The target is the UPF0538 protein C2orf76 homolog, a small mammalian protein.

Target sequence: MASEDVTITVRLIRSFEHRNFRPVVYHGVHLDQTVKDFIVFLKQDIPLRASLPPPFRNYKYDKLKIVHQAHKSKTNELVLSLEDDDRLLLKEDSTLKAAGIASETEIAFFCEEDYKNYKANPISSW

The starting design is a 72-residue helical minibinder with the sequence: SPDGKLDAMNPFQLDEFLELYEEAFRAELAQGKSGEAVMARLLAELKNFAEPPRAAQFKRRLEKRLRRVINQ

A model of the two together, with the target as the first chain:
Amino acid sequence: MASEDVTITVRLIRSFEHRNFRPVVYHGVHLDQTVKDFIVFLKQDIPLRASLPPPFRNYKYDKLKIVHQAHKSKTNELVLSLEDDDRLLLKEDSTLKAAGIASETEIAFFCEEDYKNYKANPISSW
Amino acid sequence: SPDGKLDAMNPFQLDEFLELYEEAFRAELAQGKSGEAVMARLLAELKNFAEPPRAAQFKRRLEKRLRRVINQ
């Protein structure tokens, strides 16, 4: 039994404005790996997933942010909370464990450029 | 539902999804792949991601859109 192996959900966010996203479940995730190494793994794995529609497979995802539980208590209007970046964005040189990842954690994976653009003008188009 | 399945998407999400499919299609064309072959594959794969009743309508819209790209 490996107490370091967890199951997490990665929420692939293709579009913040129109809330186009897909959850992907990862089993057997080693918490001692760095965030940087996990991002490399995700970039290699996601294009190979036949269960993902093509728009989700080949995109420039490069940042991870914890999906905060308080986000679930809101109206579900946002695909990802725009608050608490300093706490919830994962730092690449941290391990997943040090970044606060545990079993059943949901982490958003997205393009930083898209996120910054959306934060600057967070008007949802529906 | 925000999970991205076709039958849960509002019209604006569906319109964007068509645009994203076209973007993916153009990227494969830029790699030198046959437009007819890529289109056939993408349309065939839709059954993996679409649920009735919207699957047939979305497939028709996507095919029309991709054929326009091929014929440019």
């Amino acid at each position: 039994m490996a107490s370091e192996d967890v199951t997490i959900t990665v929420r692939l966010i293709r579009s913040f404005e129109h809330r186009n996203f897909r959850p992907v479940v990862y089993h057997g995730v080693h918490l001692d790996q760095t965030v940087k190494d996990f991002i490399v793994f995700l970039k290699q794995d996601i294009p190979l997933r036949a269960s993902l529609p093509p728009p989700f497979r080949n995109y420039k995802y490069d940042k991870l942010k914890i999906v905060h539980q308080a986000h679930k208590s809101k109206t579900n209007e946002l695909v990802l909370s725009l608050e608490d970046d300093d706490r919830l964005l994962l730092k690449e040189d941290s391990t997943l464990k040090a970044a606060g990842i545990a079993s059943e954690t949901e982490i958003a994976f997205f393009c930083e450029e898209d996120y910054k653009n959306y934060k600057a003008n967070p008007i949802s188009s529906w | 539902s925000p999970d991205g399945k076709l039958d849960a998407m509002n019209p604006f999400q569906l319109d964007e999804f068509l645009e994203l499919y076209e973007e993916a299609f153009r990227a494969e064309l830029a790699q030198g792949k046959s437009g007819e072959a890529v289109m056939a594959r993408l349309l065939a794969e839709l059954k993996n991601f679409a649920e009735p009743p919207r699957a047939a309508q979305f497939k028709r819209r996507l095919e029309k859109r991709l054929r326009r790209v091929i014929n440019q």

The site on the target has a polar side and a nonpolar side. Strand residues Arg14, Ser15, Arg19, Asn20 and Arg22, with the loop residue His18, offer charges and hydrogen bonds. Beside them, Ser51, Leu52 and Pro53 lead into a helix carrying Pro54, Pro55 and Phe56, a largely nonpolar surface bordered by Arg57. The binder meets this site with its N-terminal loop and first two helices. All structures and binding effects described here are computed rather than measured.

## Design 1: Gln13Val

In this model, Gln13Val appears to leave the binder worse at binding the target. Gln13, in the binder's first helix, rests against target His18 and hydrogen-bonds to the backbone of His18 and Arg19. Valine is shorter and its side chain cannot form such bonds, a plausible cause, although the variant has no reliable pose to inspect. The starting design remains the current lead.

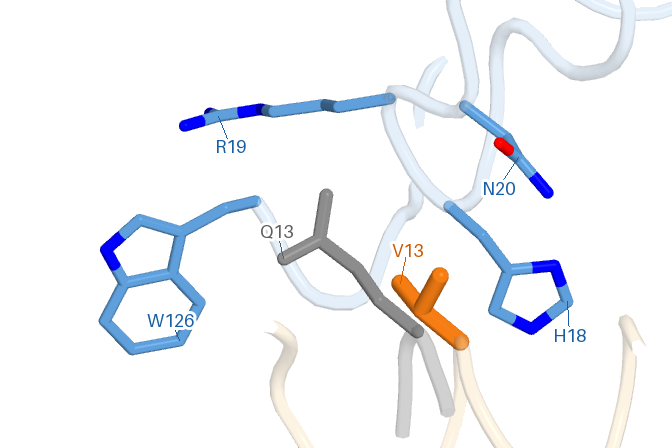
Gln13Val is shown with the old side chain in gray, the new one in orange, and target His18, Arg19, Asn20 and Trp126 in blue. Dashes in these pictures mark polar contacts in a single prediction; only those that persist from model to model count as bonds in the text.

## Design 2: Glu16Asp

With Glu16Asp, the binder is predicted to end up binding better. In the first helix, Glu16 hydrogen-bonds to target Ser15 and Asn20 and lies against His18. Aspartate keeps these contacts and adds a hydrogen bond to His18, although binder Phe17 loses touch with target Pro55. The same charge on a shorter side chain seems to fit this polar cluster more closely. This design becomes the current lead.

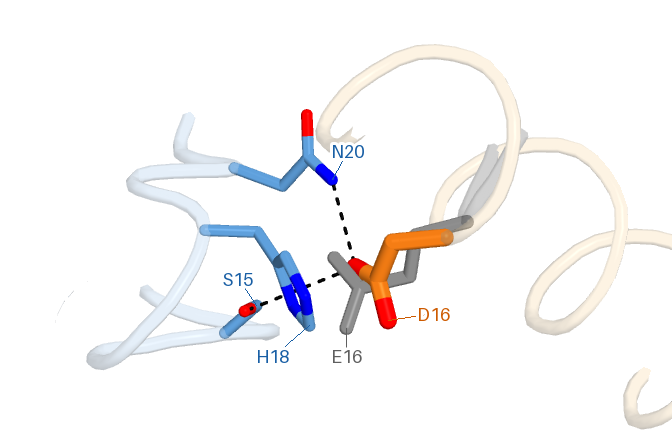
Glu16Asp is shown with target Ser15, His18 and Asn20.

## Design 3: Ala24Met

The computed verdict on Ala24Met is reduced binding. Ala24, further along the first helix, only grazes target Pro55, whereas methionine lies against both Pro54 and Pro55. The added contact may not repay the cost of fitting a long, flexible side chain into limited space. Alanine stays.

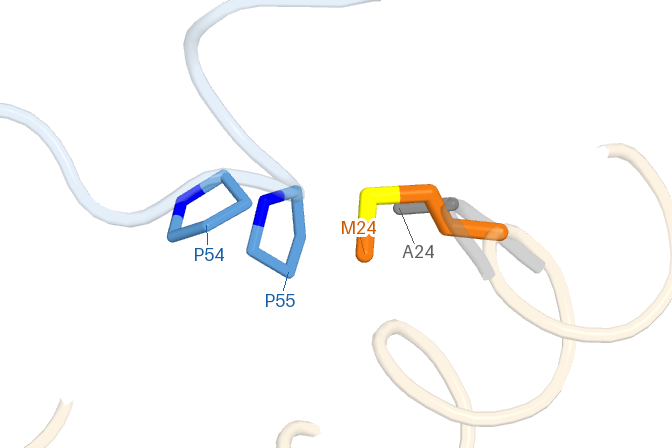
Ala24Met is shown beside target Pro54 and Pro55.

## Design 4: Leu42Tyr

Here Leu42Tyr raises predicted binding. From the binder's second helix, both leucine and tyrosine contact target Pro54, and in the variant binder Phe17 regains its contact with target Pro55. Aromatic rings often stack well on proline, so the gain may reflect a better fit to the same partner. Tyr42 joins Asp16 in the current lead.

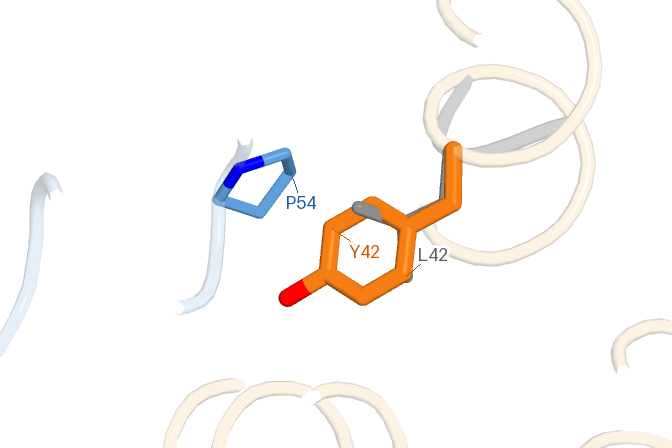
Leu42Tyr is shown beside target Pro54.

## Design 5: Ala24Arg

Our model estimates that Ala24Arg greatly diminishes binding. Alanine now sits at the fringe of target Pro54 and Pro55. A long, charged side chain is probably a poor match for these nonpolar rings, but the variant cannot be placed on the target with confidence, so its contacts are unknown. The current lead is unchanged.

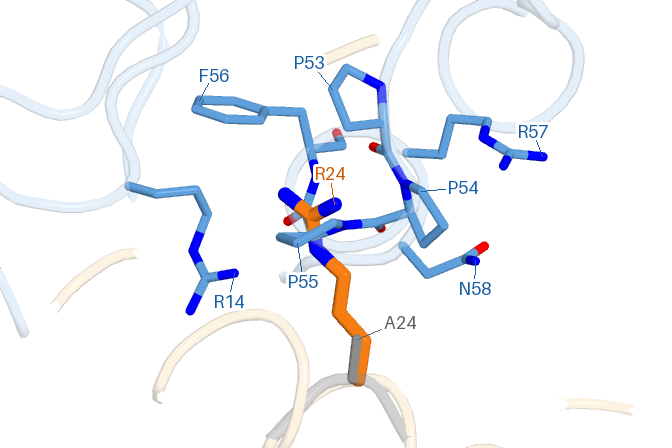
The Ala24Arg variant is laid onto the earlier design's pose, near target Arg14 and Pro53 through Asn58.

## Design 6: Leu20Ile

With Leu20Ile, the complex is expected to form far less readily. Binder Leu20, in the first helix, touches target Arg14, Asn20 and Pro55. Isoleucine keeps Arg14 and Pro55 but loses Asn20. Binder Ala24 settles against target Pro55, while binder Gln13 loses its hydrogen bonds to target His18, Arg19 and Asn20. Branching next to the backbone may shift how the helix sits, letting a conservative substitution disturb contacts two turns away. Leucine is retained.

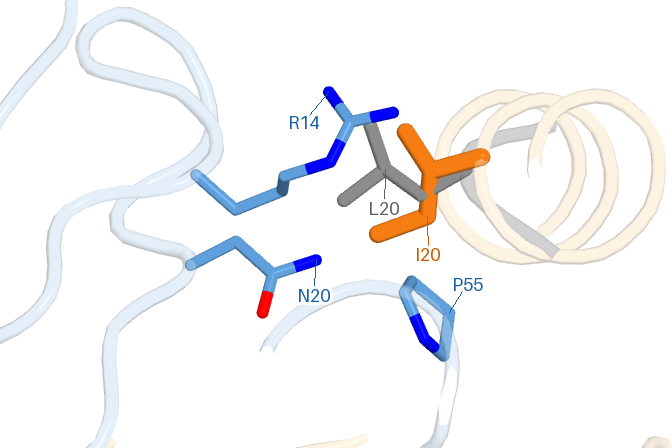
Leu20Ile is shown with target Arg14, Asn20 and Pro55.

## Design 7: Lys5Phe + Phe17Met

In this model, Lys5Phe + Phe17Met appears to make the binder better at binding the target. Lys5, in the N-terminal loop, has no lasting target contact, whereas phenylalanine lies against target Arg22, Pro53 and Phe56. In the first helix, Phe17 touches target Pro53, Pro55 and Phe56, and its replacement touches Asn20 and Phe56. Binder Asp3 also gains a salt bridge to target Arg22, and binder Gln13 now leans on target Asn20.

The new ring may cover nonpolar surface while the flexible methionine adapts beside it, but neither substitution is tested alone, so neither can take the credit. Both are carried into the current lead.

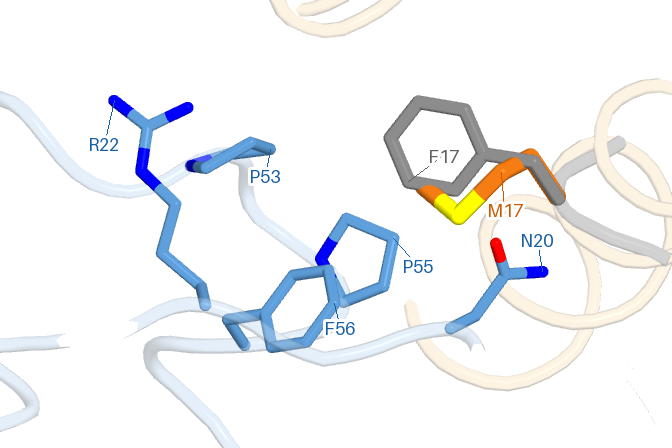
Phe17Met is shown with target Asn20, Arg22, Pro53, Pro55 and Phe56.

## Design 8: Phe49Glu

As for Phe49Glu, the modelled binder ends up binding worse. Phe49, in the second helix, covers target Ser51, Leu52 and Pro53, while glutamate finds no stable partner. The salt bridge from binder Asp3 to target Arg22 also disappears, as does the contact of binder Phe5 with target Phe56. Removing this nonpolar packing seems to loosen the binder's loop as well. Phe49 stays.

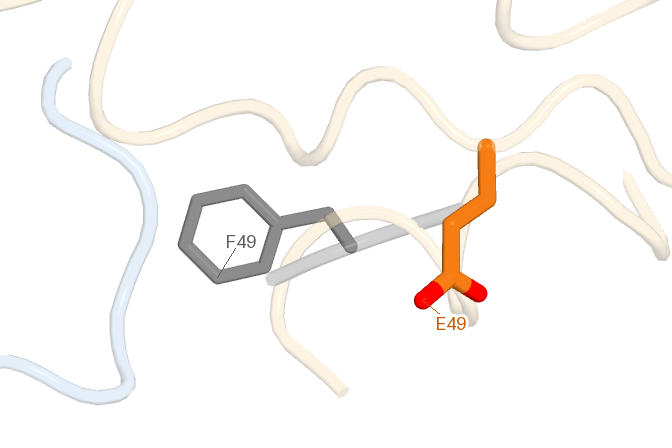
Phe49Glu is shown with the old binder laid onto the new pose and no target residue close enough to draw.

## Design 9: Asp16Asn

The predicted verdict on Asp16Asn is essentially unchanged binding. Asparagine loses the hydrogen bond to target Ser15 but keeps those to His18 and Asn20, and still rests against His18. Since the longer glutamate fares worse than aspartate, length appears to matter more than charge here. The current lead keeps Asp16.

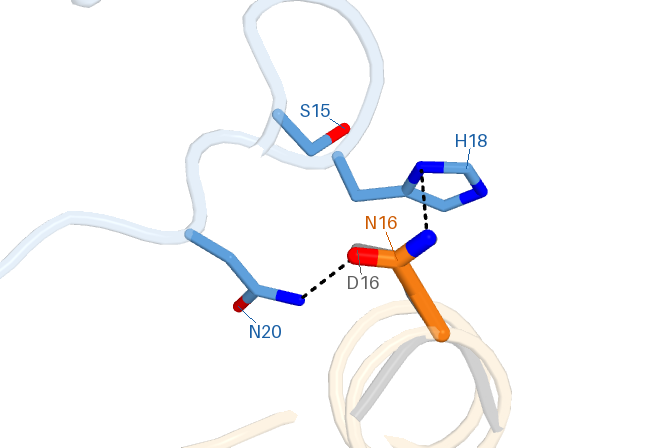
Asp16Asn is shown with target Ser15, His18 and Asn20.

## Design 10: Leu20Glu

Here Leu20Glu lowers computed binding. Glutamate preserves leucine's contacts with target Arg14 and Pro55, adding a salt bridge to Arg14 and a hydrogen bond to target Asn20. However, binder Gln13 loses its hold on target Arg19 and Asn20. As with isoleucine, replacing leucine disturbs Gln13, and that cost may outweigh the new polar contacts. The substitution is set aside.

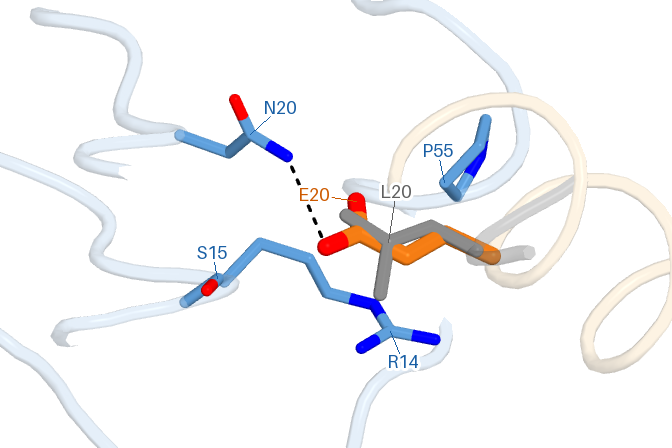
Leu20Glu is shown with target Arg14, Ser15, Asn20 and Pro55.

## Design 11: Ala24Val

Our model estimates that Ala24Val leaves binding about the same. Valine makes fuller contact with target Pro54 and Pro55, which alanine only brushes. A compact nonpolar side chain apparently fits, though the extra packing brings no clear benefit. The current lead retains alanine.

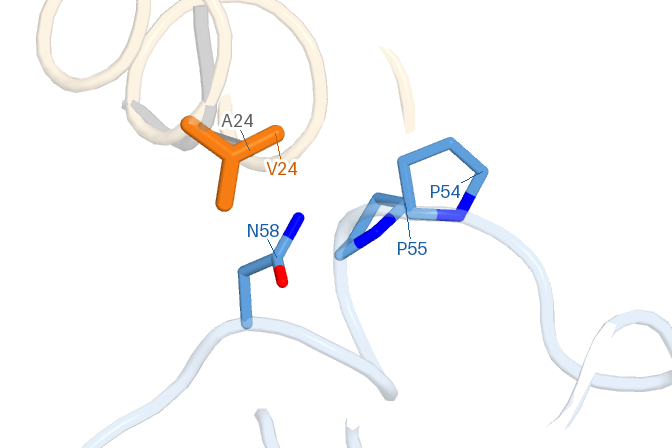
Ala24Val is shown with target Pro54, Pro55 and Asn58.

## Design 12: Phe49Leu

With Phe49Leu, the complex is predicted to form about as readily. Leucine gives up phenylalanine's contacts with target Ser51 and Leu52 but still meets Pro53. Taken with the glutamate variant, this suggests that covering Pro53 is the main job of this position and needs no aromatic ring. Phe49 remains in the current lead.

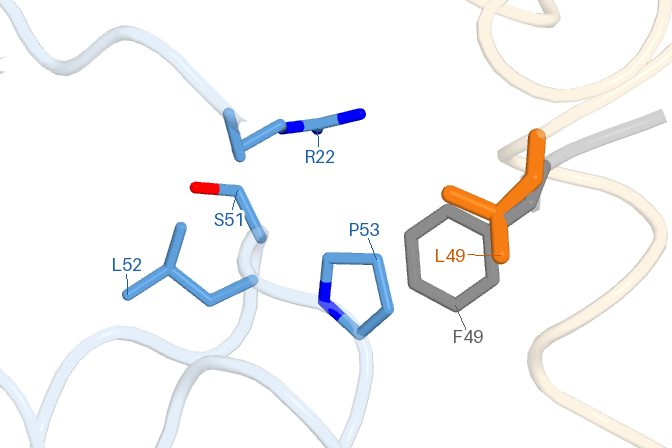
Phe49Leu is shown with target Arg22, Ser51, Leu52 and Pro53.

## Design 13: Gln13Leu

In this model, Gln13Leu appears to leave the binder far worse at binding the target. In the current lead, Gln13 hydrogen-bonds to the backbone of target Arg19, and engages target Asn20 through packing and a backbone hydrogen bond. Leucine merely touches target His18, and binder Asp16 loses its bond to target Ser15. As with valine, nonpolar bulk seems unable to stand in for the amide. Glutamine stays.

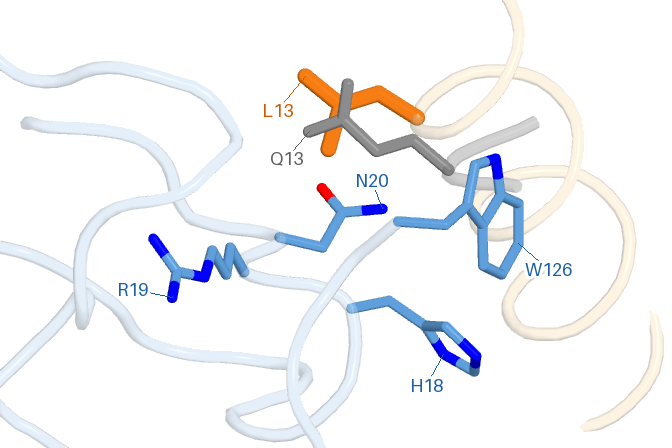
Gln13Leu is shown with target His18, Arg19, Asn20 and Trp126.

## Design 14: Phe49Tyr

As for Phe49Tyr, the binder is expected to bind about as well as before. Tyrosine keeps the contact with target Pro53 and trades packing against Ser51 and Leu52 for a hydrogen bond to the Leu52 backbone. Binder Arg41 also comes near target Arg57, a like charge. These gains and losses may cancel, and the current lead is unchanged.

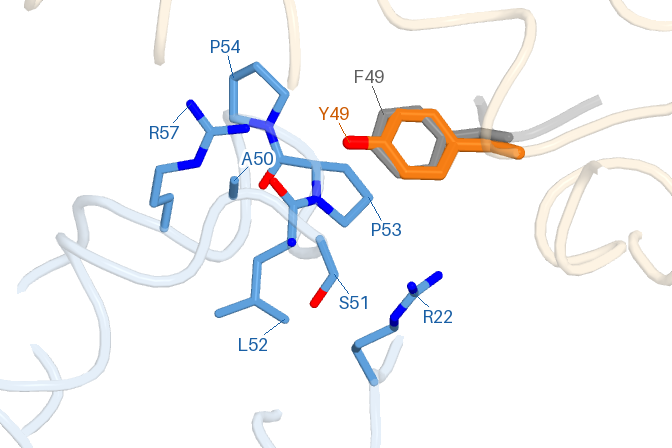
Phe49Tyr is shown with target Arg22, Ala50 through Pro54, and Arg57.

## Design 15: Gln13Phe + Tyr21Arg

The computed verdict on Gln13Phe + Tyr21Arg is sharply reduced binding. The first substitution removes the amide beside target Arg19 and Asn20. The second, also in the first helix, puts a charge where a ring lies against target Pro54 and Pro55. Either could be harmful, but their effects cannot be separated, and no trustworthy pose emerges. Neither is kept.

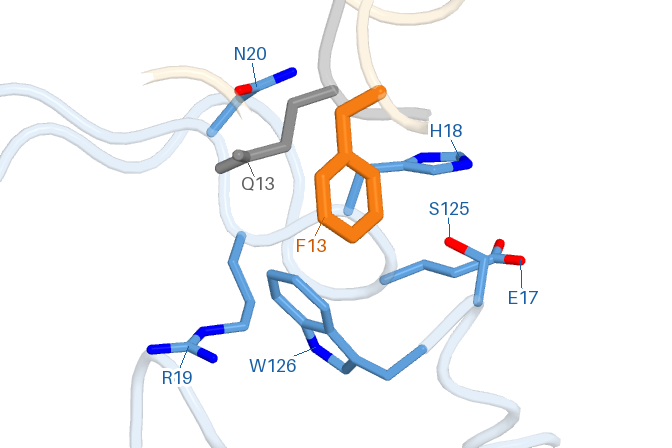
Gln13Phe is shown with the variant laid onto the earlier design's pose, near target Glu17 through Asn20, Ser125 and Trp126.

## Design 16: Phe5Tyr + Tyr21Phe

Here Phe5Tyr + Tyr21Phe lowers predicted binding. Binder Tyr5 keeps the contacts with target Arg22, Pro53 and Phe56 and adds a hydrogen bond to the backbone of target Phe21. The binder's own new Phe21 still meets target Pro54 and Pro55. Binder Arg41 approaches target Arg57, but it also does so with Phe49Tyr at no net cost. The contacts therefore do not clearly explain the decline or assign it to either substitution. Both are set aside.

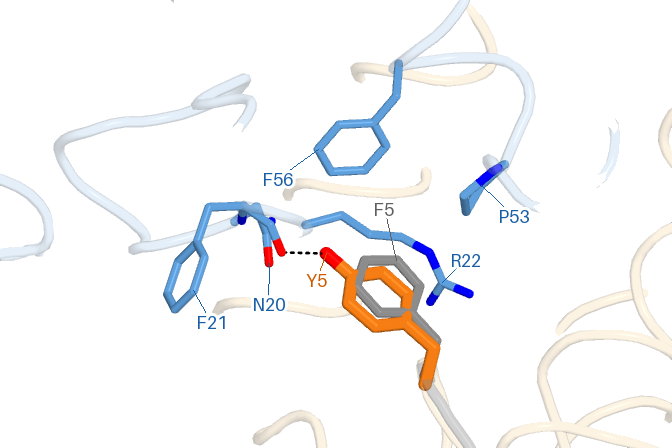
Phe5Tyr is shown with target Asn20, Phe21, Arg22, Pro53 and Phe56.

## Design 17: Ala24Tyr

Our model estimates that Ala24Tyr strongly diminishes binding. Where alanine skims target Pro54 and Pro55, tyrosine lies against Pro54 and Asn58 and hydrogen-bonds to Asn58. These contacts alone do not explain the loss. With methionine and arginine also unfavorable and valine tolerated, the likeliest inference is a size limit at this position. Alanine stays.

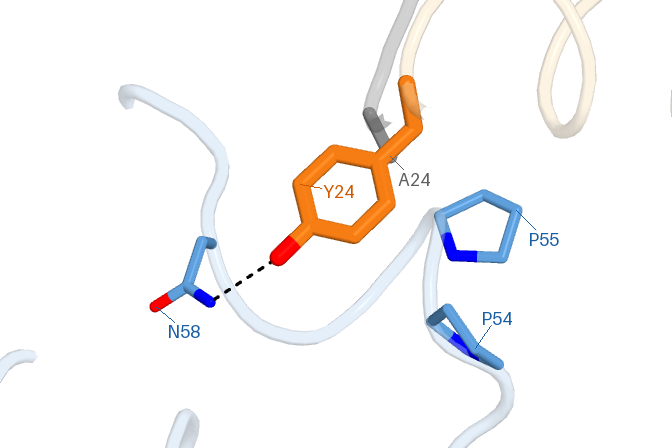
Ala24Tyr is shown with target Pro54, Pro55 and Asn58.

## What the target wants from a binder

The best of the series is design 7, which carries Lys5Phe + Glu16Asp + Phe17Met + Leu42Tyr. It is predicted to bind far better than the starting design, and its interface is modelled with confidence.

Final sequence: SPDGFLDAMNPFQLDDMLELYEEAFRAELAQGKSGEAVMARYLAELKNFAEPPRAAQFKRRLEKRLRRVINQ

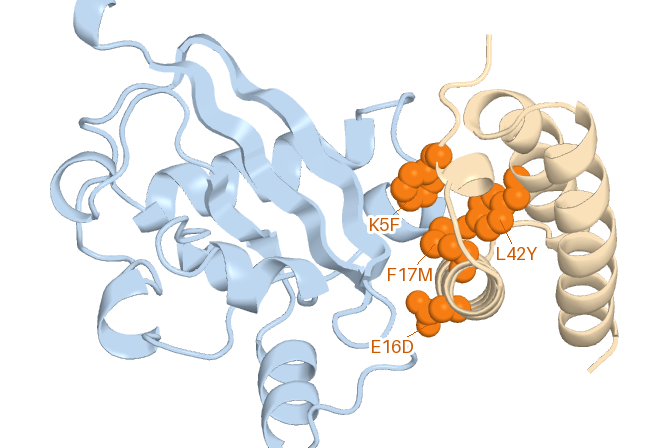
The final complex is shown with the target in pale blue, the binder in pale orange, and the side chains that differ from the start as orange spheres.

On the polar side of the site, the predictions favor glutamine at binder position 13, bonding to the target backbone, and a short polar residue, aspartate or asparagine, at position 16, facing target His18 and Asn20. Leucine is preferred at position 20, where it meets target Arg14 and Pro55 and leaves Gln13 undisturbed. Binder Asp3, Glu23 and Glu45 form salt bridges with target Arg22, Arg14 and Arg57, respectively, although no substitution tests their value.

Around the target's prolines, the predictions favor aromatic and other nonpolar side chains. Binder Tyr42 covers target Pro54, and phenylalanine, leucine or tyrosine at position 49 covers target Pro53. Binder Phe5 and Met17 are favored as a pair around target Phe56. Binder Tyr21 lies across target Pro54 and Pro55, though its individual contribution is not isolated. Position 24 is best kept small, as alanine or valine.

The predictions disfavor nonpolar residues at binder position 13, the longer glutamate at 16, isoleucine or glutamate at 20, large side chains at 24 and glutamate at 49. An added contact is no guarantee of better predicted binding, especially when it comes at the expense of the hydrogen bonds made by Gln13.